Target, an adenine methyltransferase: MSWSEDKLFSSKKQDWGTPWSFFNKINDEFNFVLDAAASAENHKCVLYLTRNALSLPWHKISRGEAVWLNPPYGREVGKWIEKSYWESTKGCTVVCLTFARTDTKWWHDWAMRAAEIRLVRGRIKFQKAPNSAPAPSCLLIFDEKRRTPRFSAMER

Starting design, a 66-residue minibinder: MSRRELRREARRLQRLLEDLVPYFADPDASASSRKPRRTRRVSSDGRWVRYEVRVDGVVGVVEVPL

Co-folded model of the target and the binder:
């Protein structure tokens, strides 16, 4: 394997994970088969990506089934949201948990292309985080099969 | 889960990962280095066996209760 084994793909360990109680409610609806941004210590699906996820074909890996995404938060979030949109145009559903940063360029360029934006009431307490989330959270549901975009809500 | 169900899932996962090999291909890389790696580990509490299939950045995991 000549591509990137020796690259430091991530110099930071992200221990912040979605609480299982929150994930399970969503998984009951979508039946996720792939966790697109994960690690051996923090993954929600039996099939998960640890590196190079933005260059991999999620729709082929999931075989058209639903993909869970809790992206690393920071200045790269927009790339993950963009990828989610493009993968959904190729035949899979992508459900992304992210902060509701409605003021950002990536929100208007990509998040607003979701078929559903589901607002989370309350603040999520991420696993191993010292405090509840610093901002409101939402689910971006990318699914080309839905014809009418909508807003909805759920409890944390 | 039965041992038969576990084998079925492992074979399904292996076929999925093998279909992905062309996306990892580097024209300069040896073809033999693209083979899936499999590992088997018992959990630290002894309650689960974990089967892992890895090709590069893609990992599939099946955990079976003992």

The site combined an exposed strand edge with a neighbouring hydrophobic patch. Binder G57, V59 and V61, in and just before strand 3, paired backbone to backbone with target T50, Y48 and V46. Binder V58 rested on target L49 and I61, while helix 1 lay across target L56, K60, I61 and R63. All structures and binding effects described here were computed, not measured.

Round 1 examined L16H/F24L/D56G. In helix 1, L16 had touched target R63 and F24 target L56, while loop residue D56 formed a salt bridge with target R51. Predicted binding was enhanced, and this design became the incumbent. H16 packed against target I61 and R63, hydrogen-bonding to R63 and the I61 backbone. L24 met target P57 and I61, and G56 gave up the salt bridge. The new hydrogen bonds plausibly helped, though no mutation was tested alone.

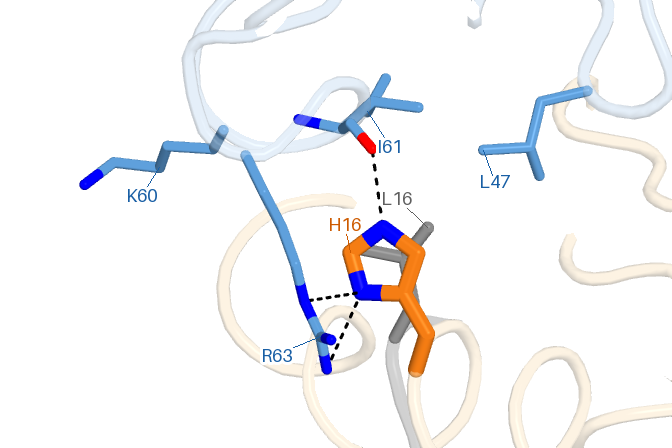
L16H beside target L47, K60, I61 and R63, with the old side chain gray, the new one orange and target residues blue. Each close-up shows one of several predicted models, with close polar atoms joined by dashes; the text goes by what most predictions agree on, which may be fewer bonds.

Round 2 tried V62Y in strand 3, where valine had no lasting target contact. Predicted affinity was compromised. Tyrosine found no partner either, so the contacts left the loss unexplained.

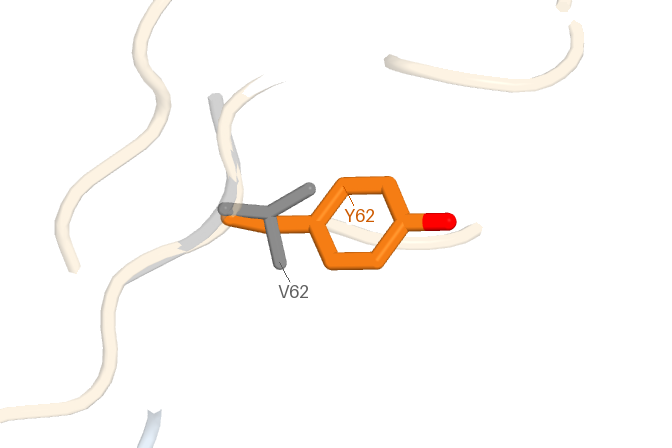
V62Y, with no target residue near enough to draw.

Round 3 made H16Y, replacing the histidine bonded to target I61 and R63. The binder was expected to bind less tightly. Tyrosine kept the I61 bond and reached target L47, but its bond to R63 now involved backbone, and binder L13 and L20 lost contact with target L47 and K60, respectively. The larger ring may have disturbed its neighbours.

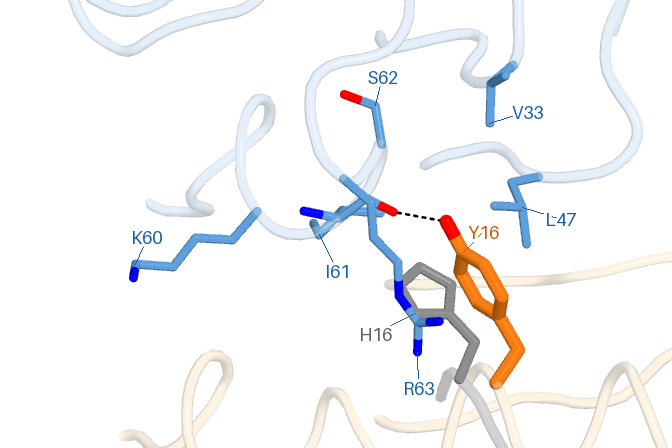
H16Y among target L47, K60, I61 and R63.

Round 4 introduced V61A in strand 3, where valine both paired with and leaned on target V46. Modelled binding improved, and the mutation was kept. Alanine retained only the backbone bond, while binder R50 gained a hydrogen bond to target H43. A smaller side chain perhaps let the sheet settle more favorably.

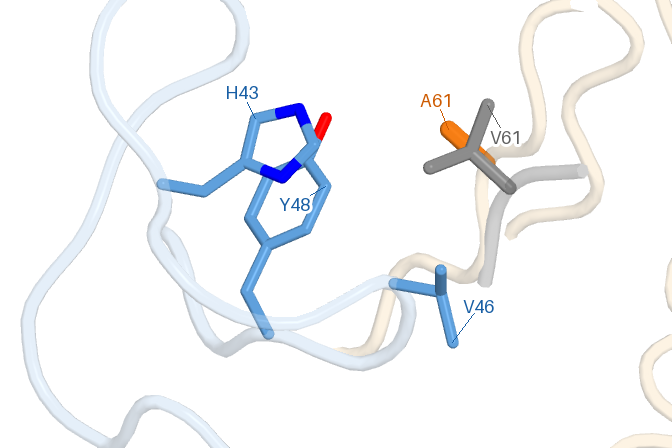
V61A near target H43, V46 and Y48.

Round 5 tested G56W at the loop glycine that grazed target R51. The mutant's predicted binding was diminished. Tryptophan also only brushed R51, so it probably cost loop flexibility and offered no useful packing in return.

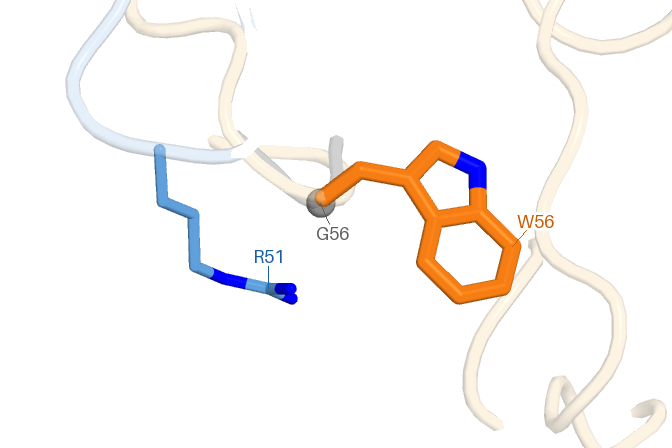
G56W next to target R51.

Round 6 examined H16R/D19R/A31L. H16 had hydrogen-bonded to target I61 and R63, its helix neighbour D19 had a salt bridge to R63, and loop residue A31 had no stable contact. Computed binding fell. R16 kept the I61 bond, but both arginines put positive charge beside R63, and L31 stayed unengaged. Repulsion was the likely cause, though individual effects were not separated.

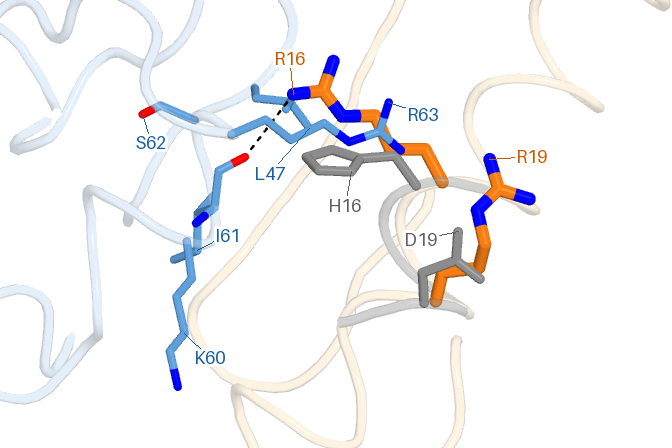
H16R/D19R near target K60, I61 and R63.

Round 7 tried V59N at the strand 3 valine that paired with and lay against target Y48. Predicted affinity was compromised. Asparagine kept both contacts and added a bond to the Y48 backbone, but binder G57 lost one to target T50. Asparagine's weaker preference for strands may have unsettled the pairing.

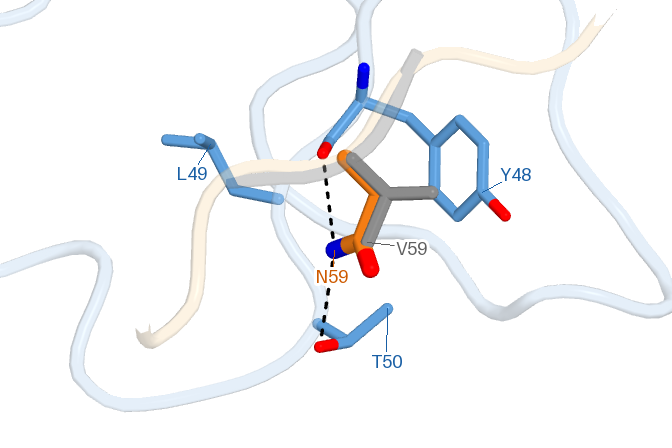
V59N opposite target Y48, L49 and T50.

Round 8 made H16I, again replacing the partner of target I61 and R63. Looser binding was predicted. Isoleucine only skimmed target L47 and R63, and its side chain could not hydrogen-bond, which suggested that this position needed more than hydrophobic bulk.

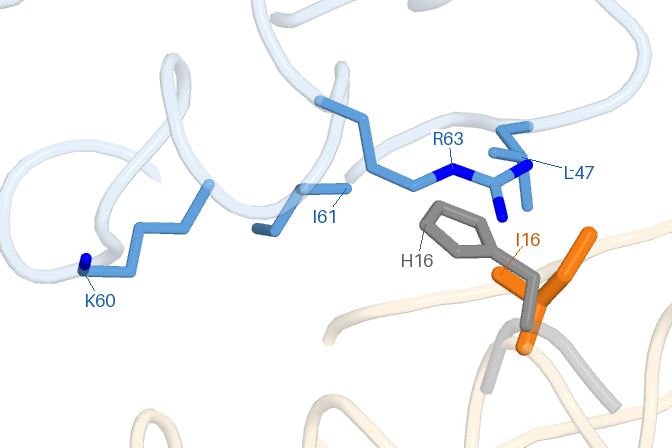
H16I beside target L47, I61 and R63.

Round 9 introduced V58M at the strand 3 residue resting on target L49 and I61. Modelled binding weakened. Methionine held both contacts, but binder D19 lost its salt bridge to target R63, and binder L24 came off target I61. The longer chain may have shifted the helix.

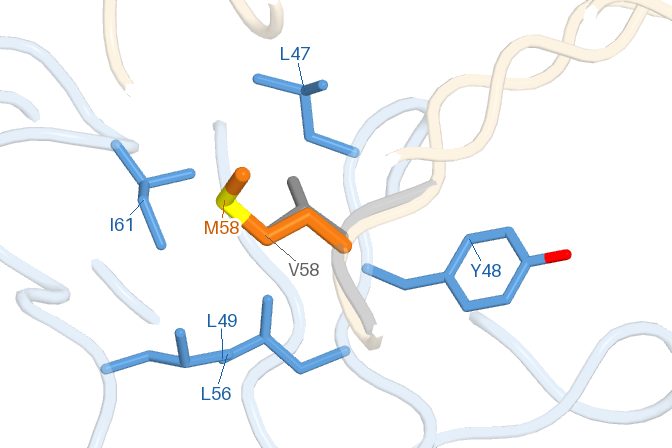
V58M near target L49, L56 and I61.

Round 10 tested L20F in helix 1, where leucine sat against target I61. The mutant's predicted binding was greatly diminished. Phenylalanine added target P57 and K60, but binder L24 and Y23 lost those respective contacts, and the D19 salt bridge broke. The ring apparently crowded out its neighbours.

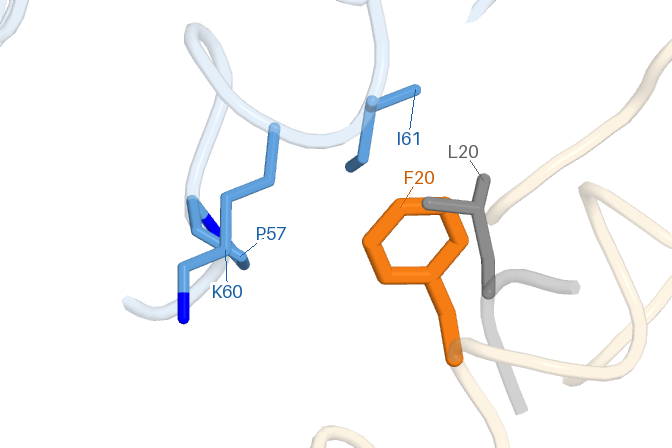
L20F facing target P57, K60 and I61.

Round 11 examined V59I, returning to the valine paired with target Y48. Computed binding fell sharply. Isoleucine kept the Y48 contacts and reached target T50, while binder G57 lost a hydrogen bond to T50, as it had with V59N. Both replacements seemed to disturb that end of the pairing, though the size of this loss was unexplained.

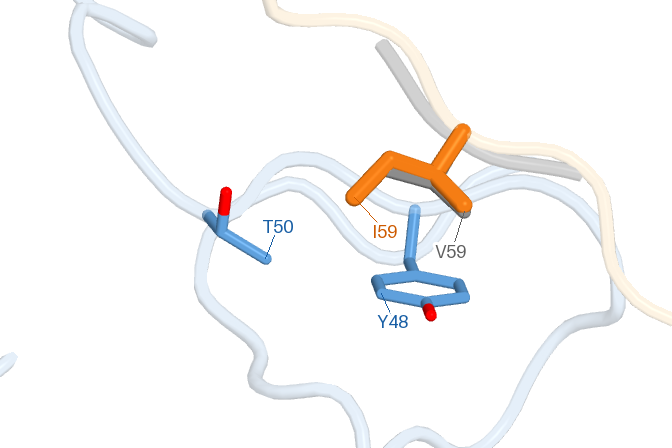
V59I opposite target Y48 and T50.

Round 12 tried Y23D/P27V in helix 1. Y23 had lain against target K60, and P27 had no persistent contact. Predicted affinity improved, and both mutations joined the incumbent. D23 kept the K60 packing and added a salt bridge, while V27 lightly touched target S55, L56 and P57. Charge pairing, removal of a helical proline, or both could have helped.

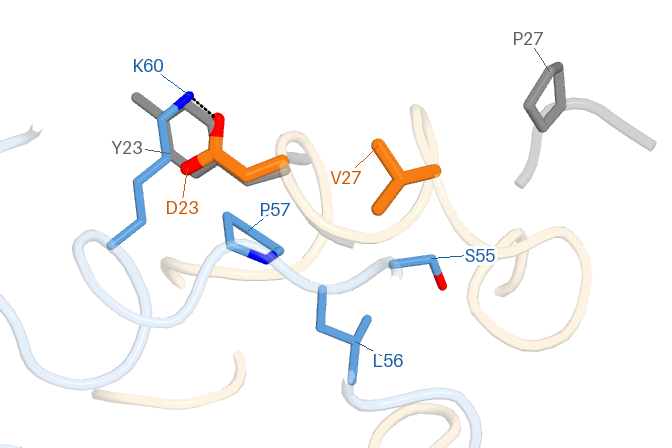
Y23D/P27V alongside target S55, L56, P57 and K60.

Round 13 made H16Y/V21I/G56N. H16 had engaged target I61 and R63, helix residue V21 had no regular partner, and G56 grazed target R51. The binder was expected to bind about as tightly as the incumbent, which was retained. Y16 kept the I61 bond and packed against target L47 and R63, I21 stayed unengaged, and N56 brushed target L56. Since H16Y alone had fared worse in round 3, its cost may have depended on the surrounding sequence.

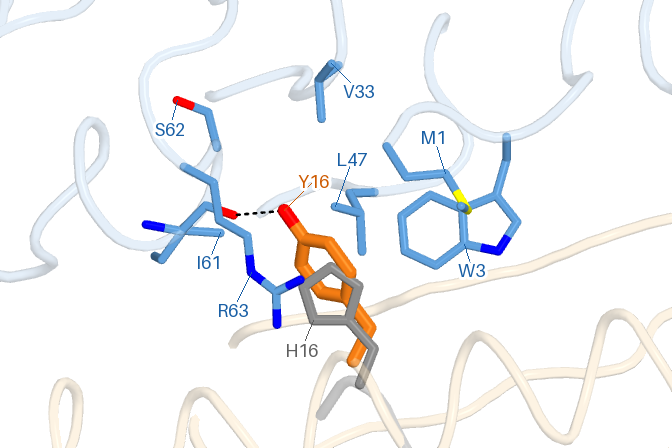
H16Y near target L47, I61 and R63, with the old binder laid onto the new pose.

Round 14 introduced V53A in strand 2, at a valine without a stable target contact. Modelled binding improved, and the mutation was carried forward. Alanine had no such contact either, so the interface offered no explanation.

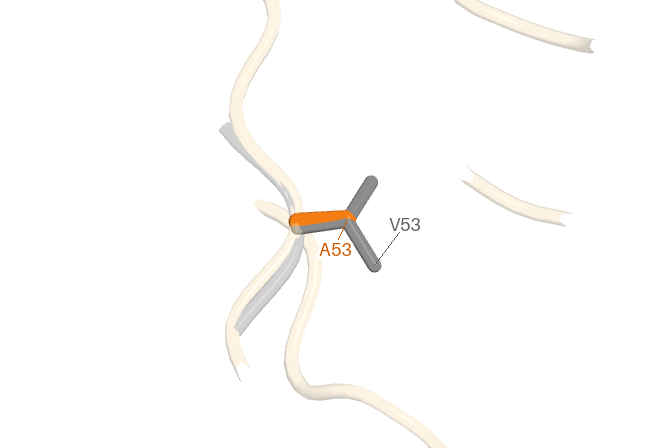
V53A, with no target residue close enough to show.

Round 15 retested V62Y, with the valine now just grazing target V46. The mutant's predicted binding was greatly diminished. Tyrosine again made no lasting contact, although binder E52 gained a hydrogen bond to target Y48. The cause remained unclear and may have lain within the binder's fold.

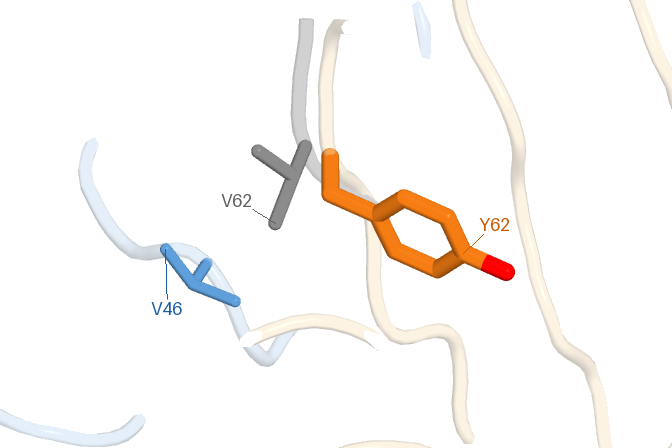
V62Y near target V46.

Round 16 examined A31F at the loop alanine that had no consistent partner. Predicted binding was enhanced, and the mutation was kept. Phenylalanine settled on target L56, and binder V27 now packed against target P57. The ring probably covered hydrophobic surface that neither alanine nor the leucine of round 6 had engaged.

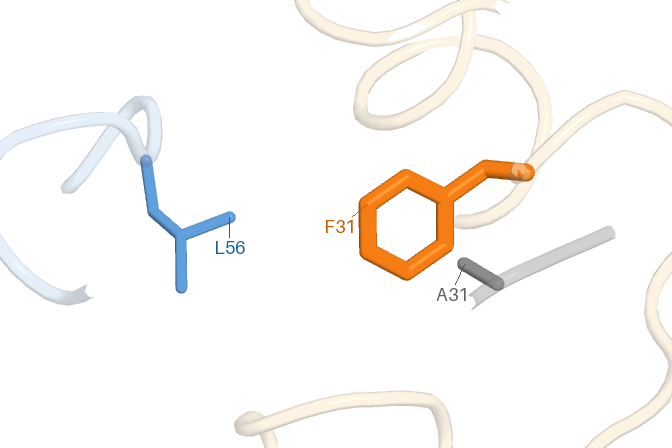
A31F beside target L56.

The best design carried L16H/Y23D/F24L/P27V/A31F/V53A/D56G/V61A. It was predicted to bind far better than the starting design, with a confidently modelled interface.

Final sequence: MSRRELRREARRLQRHLEDLVPDLADVDASFSSRKPRRTRRVSSDGRWVRYEARVGGVVGAVEVPL

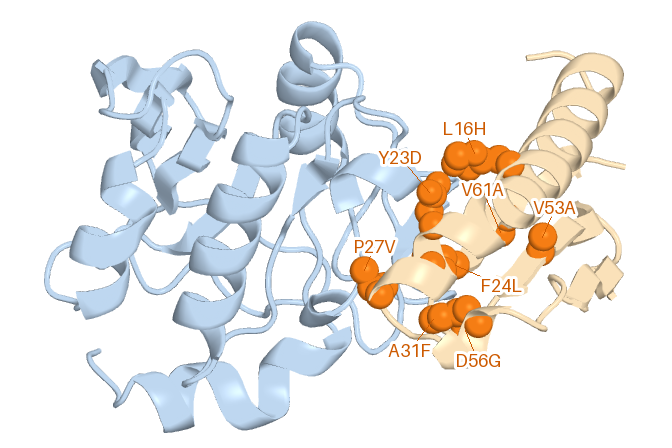
The final complex, with the target pale blue, the binder pale orange and side chains changed from the start as orange spheres.

The predictions favored a binder that paired its backbone with target V46, Y48 and T50 through compact residues: alanine at 61, valine at 59 and glycine at 57, with valine at 58 covering target L49 and I61. On the helix, they favored a hydrogen-bonding histidine at 16 for target R63 and the I61 backbone, and acidic residues at 19 and 23 for target R63 and K60. The hydrophobic patch of target L56, P57 and I61 was best served by leucines at 20 and 24, valine at 27 and phenylalanine at 31.

They disfavored positive charge near target R63, larger side chains at binder positions 20 and 58, asparagine or isoleucine at 59, tryptophan at 56 and tyrosine at 62. Added bulk appeared useful where it reached uncovered surface, and costly where it displaced contacts that neighbouring residues already made.